# Side-chain replacements in a nanobody against carboxymethylenebutenolidase

The target was a bacterial carboxymethylenebutenolidase, a hydrolase, and the sequence used may cover only one domain. The site consisted mostly of loops, with a few helical residues, and mixed exposed nonpolar side chains with charged ones. All structures and effects on binding were computational predictions, and none was measured in an experiment.

Target sequence: MWNNFQTDAYEGLIAETISVTGHGGKPVRAYYSRPLGEGPFPGILLIHHMPGWDQFTRETARRFAAQGYSVISPNLYEDFGHGTPEEVAERAREQGGMVDKDVMEDCDGALSFLRSQPNASGRVGVIGMCSGGRHTFLAACTLEGIDCAVDCWGGGVVCPPEQLTPQRPVQPLDYAEKLICPLLGIFGNEDWSPTKEDVDVLEARLKELGKDYEFHRYDGAAHGFWYYHRPMYKHEQAMDSLEKVLAFFEKHLK

Starting nanobody (VHH): QVQLQESGGGLVQPGGSLRLSCAASGFTLSDYVMSWVRQAPGEGREWVSTIPADDDATYYADSVKGRFTIARDNVKNTLYLLMDSLKSDDTAVYYCARWDDIFEIFRYWGQGTQVTVSS

A model of the two together, with the target as the first chain:
Amino acid sequence: MWNNFQTDAYEGLIAETISVTGHGGKPVRAYYSRPLGEGPFPGILLIHHMPGWDQFTRETARRFAAQGYSVISPNLYEDFGHGTPEEVAERAREQGGMVDKDVMEDCDGALSFLRSQPNASGRVGVIGMCSGGRHTFLAACTLEGIDCAVDCWGGGVVCPPEQLTPQRPVQPLDYAEKLICPLLGIFGNEDWSPTKEDVDVLEARLKELGKDYEFHRYDGAAHGFWYYHRPMYKHEQAMDSLEKVLAFFEKHLK
Amino acid sequence: QVQLQESGGGLVQPGGSLRLSCAASGFTLSDYVMSWVRQAPGEGREWVSTIPADDDATYYADSVKGRFTIARDNVKNTLYLLMDSLKSDDTAVYYCARWDDIFEIFRYWGQGTQVTVSS
Repeated sequence: MWNNFQTDAYEGLIAETISVTGHGGKPVRAYYSRPLGEGPFPGILLIHHMPGWDQFTRETARRFAAQGYSVISPNLYEDFGHGTPEEVAERAREQGGMVDKDVMEDCDGALSFLRSQPNASGRVGVIGMCSGGRHTFLAACTLEGIDCAVDCWGGGVVCPPEQLTPQRPVQPLDYAEKLICPLLGIFGNEDWSPTKEDVDVLEARLKELGKDYEFHRYDGAAHGFWYYHRPMYKHEQAMDSLEKVLAFFEKHLK
Repeated sequence: QVQLQESGGGLVQPGGSLRLSCAASGFTLSDYVMSWVRQAPGEGREWVSTIPADDDATYYADSVKGRFTIARDNVKNTLYLLMDSLKSDDTAVYYCARWDDIFEIFRYWGQGTQVTVSS
């Protein structure tokens, strides 16, 4: 079955690794992909998951580029050296993981890059999966100039105080009052992080605050059901949710 | 060294029952998210069931919900999959797998145990 995600709306695309200014004013590598041509193209910040810039993350960036977006994914593991995604993620694990403040600064640097490009339309959205979903929610609440955000199964947006760490010192839900852009949530009802109950708490808080949100919750899907190369993959739920994401980005960015 | 060893597979008729076991060594099983994953001949691996660390909650794929039960015995450091009302579509190699929260993947796997449901 051929889907509606045709890649040939443009003559082609580029994909390259570039450098942006990240946390501490340091250079941070970023995976950048966009259609050929002068644009204008809306931007997408893609916040990677563990284990970082894997096959899925790079392909997802190119898939959005093929739909008419300038896509950037900063290397949140920049401080952990070179290697395969799994090797780099293991070093990150050994050092306690990514620091929320540094992630937000790297994301802000990547957003600044997108806005500065001659082909920029002036609109930018943010999407992330797993840990990237949590960081997407935090970015949508704390960074400026985000026109819409997509949280895909971001565990730890709702979390008890005893789960806070020096690297993750806040419950992102506590920033929900600062959310000013539309939020799309993609969740599996069989997930253990976030649980169905965690998603209920998040939705209740957003509703209480009068926020513009849209959640799609998928029976039979658990954590990471877009990863087509992993056992958690659920084809029908993945295709439906991706259609929802593309429609959402078209509505708010184009 | 993290090791997972499955047992309890075999040949069963449709409607029958089996209990799979997964003996864990080198780590405390209740500290980790543990899952069962299966692979039918010529197919990719399919998630079946999960039990989180130190939690009573259990999670199931739609294809097995209501028929399968995941459980653990912390004294024996052993994970179980109780399978009832077996169907021919349940024929697969069943793997015990440990989730890695940092890598967000199933990082450690057993060798698997064959379950065959045949009329």

Residues are numbered sequentially along each chain, not by an antibody scheme.

In the starting model, binder V33, T50, Y59 and W99 gathered around target W192, while framework residues V37, R45, W47 and W109 met target P231. The binder's CDR3 loop also reached target A89, E90 and R93 on a helix, and placed E104 against target C130. Each candidate was compared with its parent, the best design up to that point.

## P52->D, W99->Y and E104->R

The candidate carrying P52->D, W99->Y and E104->R ranked far lower than the start. In the parent, P52 in CDR2 grazed target W192, W99 lay against W192 and H223, and E104 touched C130. The variant could not be placed reliably, leaving its contacts unknown. The smaller ring and the charge reversal were both plausible causes.

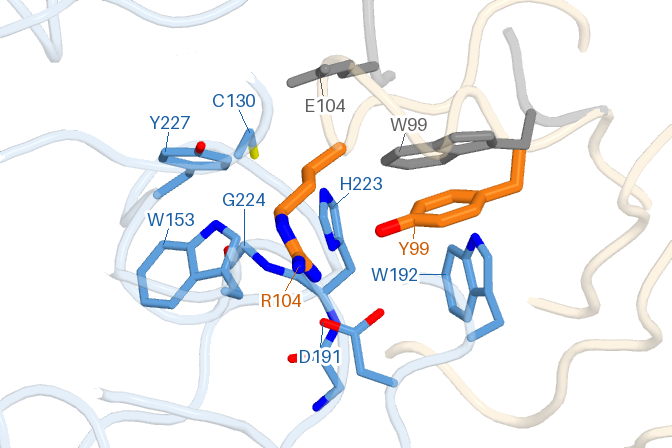
E104->R and W99->Y laid onto the parent's pose, with old side chains gray, new ones orange and target residues, including C130, W192 and H223, blue. Here and below, any dashes link polar atoms that lie close in one sampled model; the text counts only contacts that most of the models share.

## P52->L, Y59->N and F103->Y

Together, P52->L, Y59->N and F103->Y were strongly disfavored by the calculation. Binder Y59 in CDR2 had covered target E190, D191 and W192, and F103 had rested on the helix at A89 and E90. No dependable model emerged. Asparagine may have been too short to span the tyrosine's patch, although its effect was not isolated.

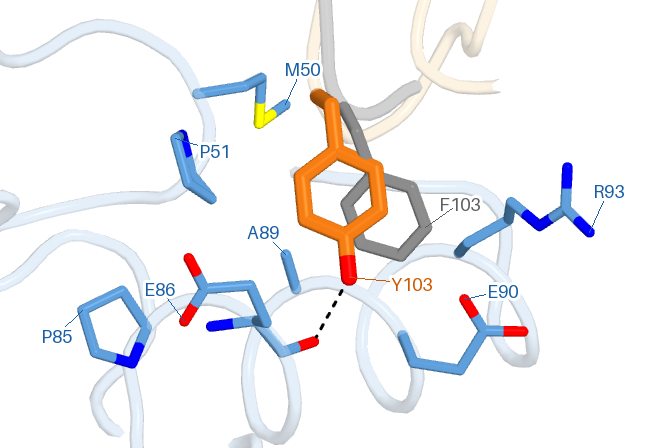
F103->Y near target M50, A89, E90 and R93.

## T50->S, W99->L and I102->Q

Combining T50->S, W99->L and I102->Q gave a much poorer predicted binder. Binder T50 and W99 had both touched target W192, while I102 had met M50 and R93. The new arrangement was uncertain, but each replacement removed nonpolar surface, suggesting a loss of packing.

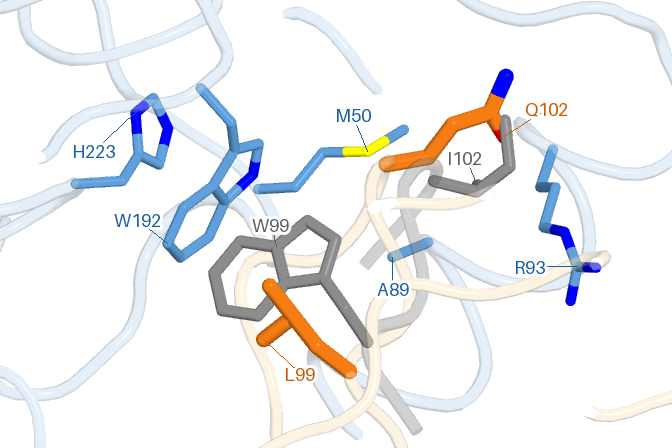
I102->Q and W99->L with target M50, R93, W192 and H223.

## P52->V, W99->L and E104->Y

With P52->V, W99->L and E104->Y, the modelled interface deteriorated sharply, and no trustworthy pose remained. Leucine probably could not match tryptophan's broad face against target W192 and H223, and tyrosine may have crowded target C130.

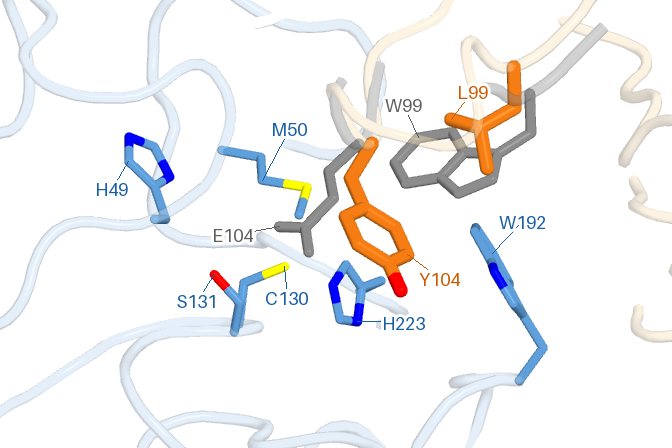
E104->Y and W99->L with target C130, S131, W192 and H223.

## F103->R

On its own, F103->R was predicted to be severely damaging. The binder's phenylalanine had leaned on target A89 and E90, whereas the arginine variant had no reliable placement. Although target E90 might seem a natural partner for arginine, R93 lay on the same helical face. Charge repulsion or lost nonpolar contact could explain the result.

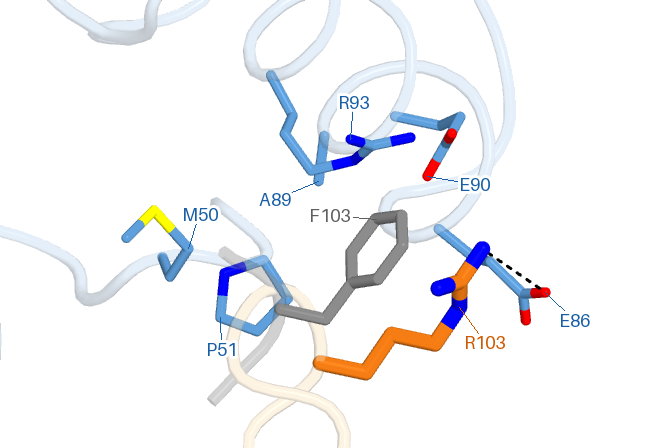
F103->R beside target A89, E90 and R93.

## Y59->F, W99->Y and E104->T

The candidate with Y59->F, W99->Y and E104->T ranked lower, so the start remained the parent. Binder F59 kept the tyrosine's partners, but Y99 held target W192 without reaching H223, and T104 left target C130 for P51 and Y227. Packing against target P231 was also gained by binder W47 and lost by W109. The altered CDR3 contacts looked a likelier cause than the missing hydroxyl at 59.

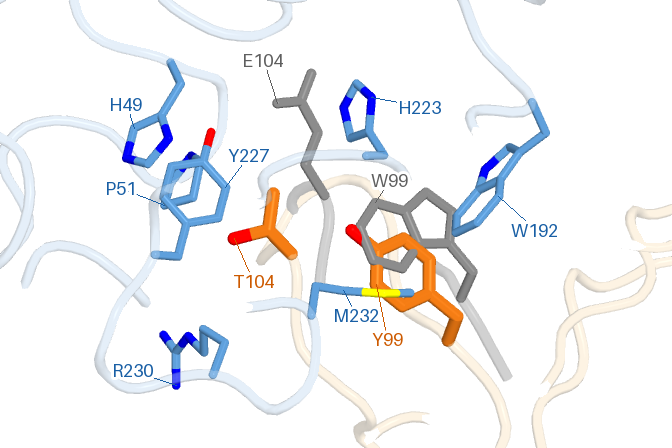
E104->T and W99->Y among target P51, W192, H223 and Y227.

## P52->G

The single replacement P52->G ranked higher and was carried forward. Proline had only brushed target W192, and glycine made no persistent contact, so the contacts did not explain the gain. Glycine's backbone freedom may have let CDR2 settle more comfortably.

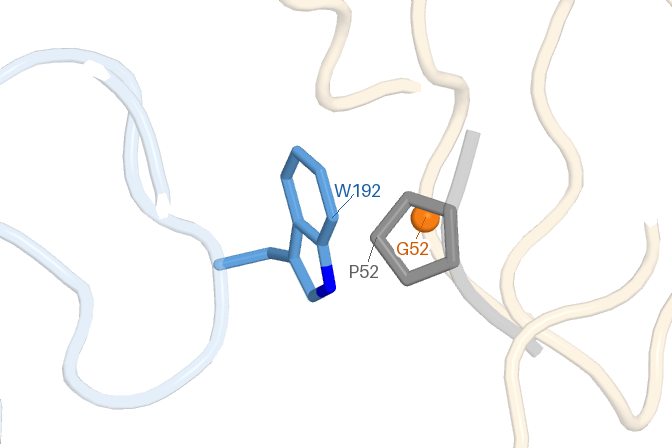
P52->G next to target W192.

## D56->G, F103->L and I105->L

With D56->G, F103->L and I105->L, the modelled interface improved, and all three entered the parent. Binder position 56 in CDR2 had no lasting target contact before or after. F103, which in this parent touched target R93, gave way to a leucine touching both A89 and R93. Binder L105 kept target R230 and added P51. A better nonpolar fit was a reasonable inference, but no single replacement could be credited.

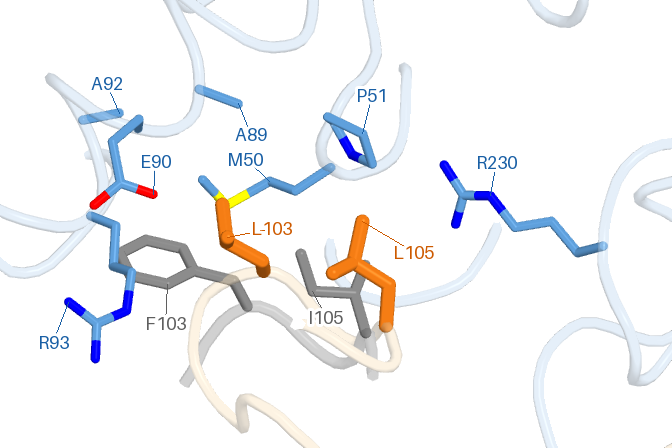
F103->L and I105->L with target P51, A89, R93 and R230.

## I102->L and L105->I

I102->L paired with the reversion L105->I was favored by the calculation, and this candidate became the parent. Binder L102 met target R93 and G96, just as isoleucine had, while I105 retained P51 but lost R230. With no new partner to account for the gain, a subtle effect of side-chain branching was possible. Leucine at 105 was evidently not required for a higher rank.

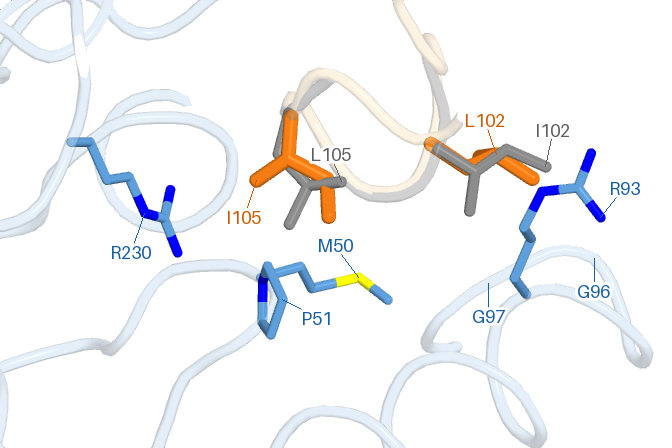
I102->L and L105->I with target P51, R93, G96 and R230.

## Y59->R, L102->V and E104->D

Introducing Y59->R, L102->V and E104->D produced a poorer predicted binder. Binder R59 kept the tyrosine's partners and added hydrogen bonds to the backbone of target E190 and D191. However, V102 lost target G96, and binder D100 no longer rested against target R93.

In this parent, E104 touched target C130 and hydrogen-bonded to H223 and the backbone of S131. Aspartate, one methylene shorter, retained only the C130 contact. The CDR3 losses may have outweighed anything the arginine contributed.

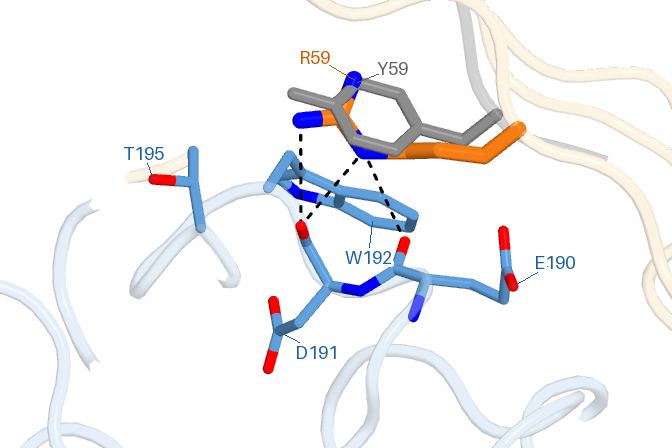
Y59->R beside target E190, D191, W192 and T195.

## L103->V, F106->S and R107->Q

The set L103->V, F106->S and R107->Q ranked far below the parent. Binder F106 had bridged target W192, P231 and M232, whereas serine found no stable partner. Q107 gave up the salt bridge to target E90 and merely skimmed E86. V103 lay against target S131 instead of A89 and R93, and binder E104 lost target H223. This pattern suggested that CDR3 had shifted after losing nonpolar and charged anchors together.

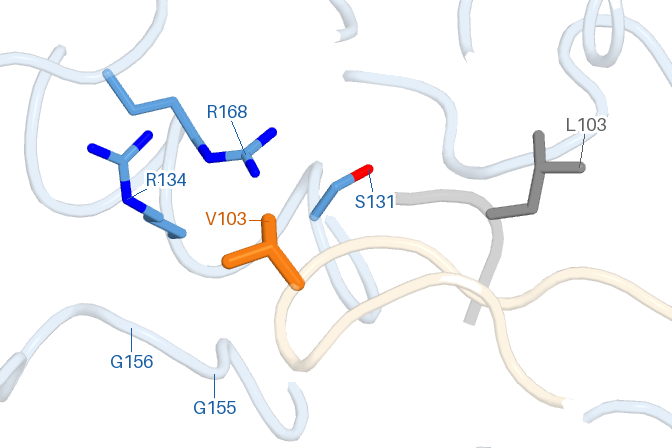
L103->V, with the parent laid onto the new pose, near target S131, R134 and R168.

## L103->T, I105->T and R107->F

L103->T, I105->T and R107->F were jointly predicted to be very damaging. The threonines kept the earlier partners, target A89 and R93 for position 103 and P51 for 105, and T103 even added M50. Binder F107 touched target E90 but could not form a salt bridge, and it no longer met R93. The lost charge pair, or hydroxyl groups in formerly nonpolar contacts, could have been responsible.

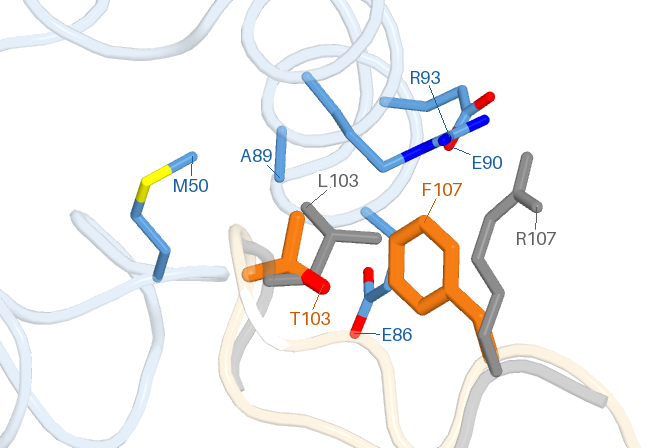
L103->T and R107->F with target M50, A89, E90 and R93.

## W99->F and E104->S

W99->F with E104->S was heavily disfavored by the calculation, and the variant's position on the target was unresolved. In the parent, W99 had spanned target W192, H223 and M232. Phenylalanine offered a smaller ring, and serine was probably too short to reproduce the glutamate's hydrogen bonds.

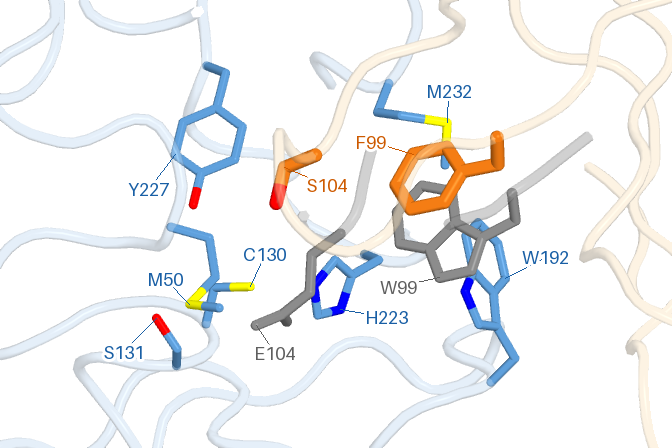
E104->S and W99->F with target S131, W192, H223 and M232.

## E104->Q

E104->Q alone made a far poorer predicted binder. The parent's glutamate had engaged target C130, S131 and H223, but no credible pose was found with glutamine. Because the two side chains are nearly the same size, the result pointed to a need for the carboxylate, through its charge or its paired hydrogen-bond acceptors.

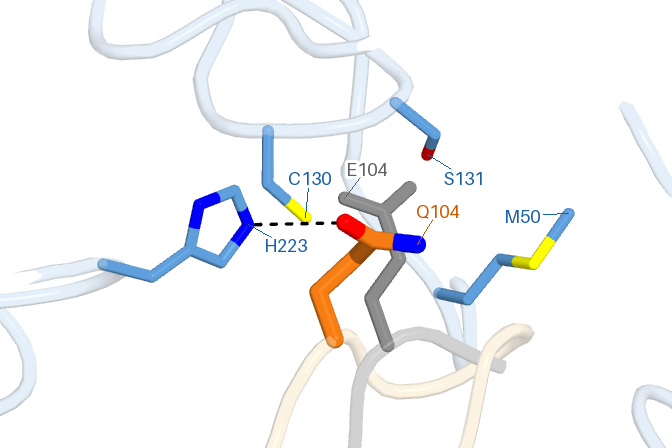
E104->Q near target M50, C130, S131 and H223.

## The design with P52->G, D56->G, I102->L and F103->L

The best design overall carried P52->G, D56->G, I102->L and F103->L, with isoleucine restored at 105. It ranked far higher than the start, and its interface was predicted with confidence.

Final sequence: QVQLQESGGGLVQPGGSLRLSCAASGFTLSDYVMSWVRQAPGEGREWVSTIGADDGATYYADSVKGRFTIARDNVKNTLYLLMDSLKSDDTAVYYCARWDDLLEIFRYWGQGTQVTVSS

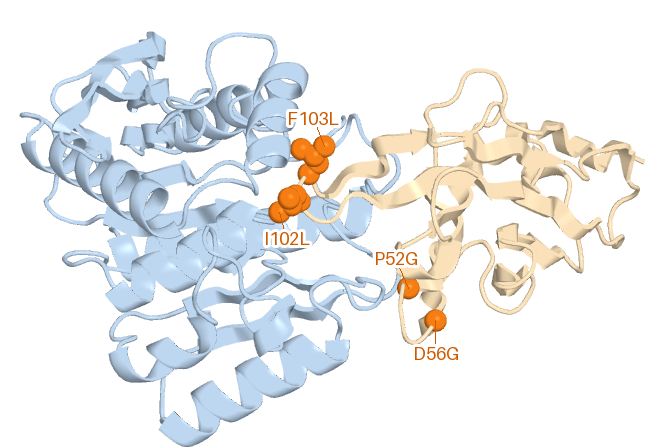
The whole final complex, with the target pale blue, the binder pale orange and side chains that differ from the start as orange spheres.

## What this target wants from a binder

The predictions favored broad nonpolar coverage of target W192, P231 and M232, supplied by binder W47, Y59, W99 and F106 with help from V33, V37, R45 and T50. W47 also made a backbone hydrogen bond with target P231. Around this patch, binder K65, D100 and R107 formed salt bridges with target E190, R93 and E90, respectively.

Single replacements gave the clearest predicted preferences: glutamate over glutamine at binder position 104, facing target S131 and H223; glycine over proline at 52; and a nonpolar side chain over arginine at 103. The best model had leucines at 102 and 103 against the target helix, and isoleucine at 105 against target P51.

The calculation also disfavored candidates that shrank binder W99 or F106, shortened E104, removed the charge of R107, or put polar side chains at 102, 103 or 105. These looked like changes to avoid, although most were tested only in combination.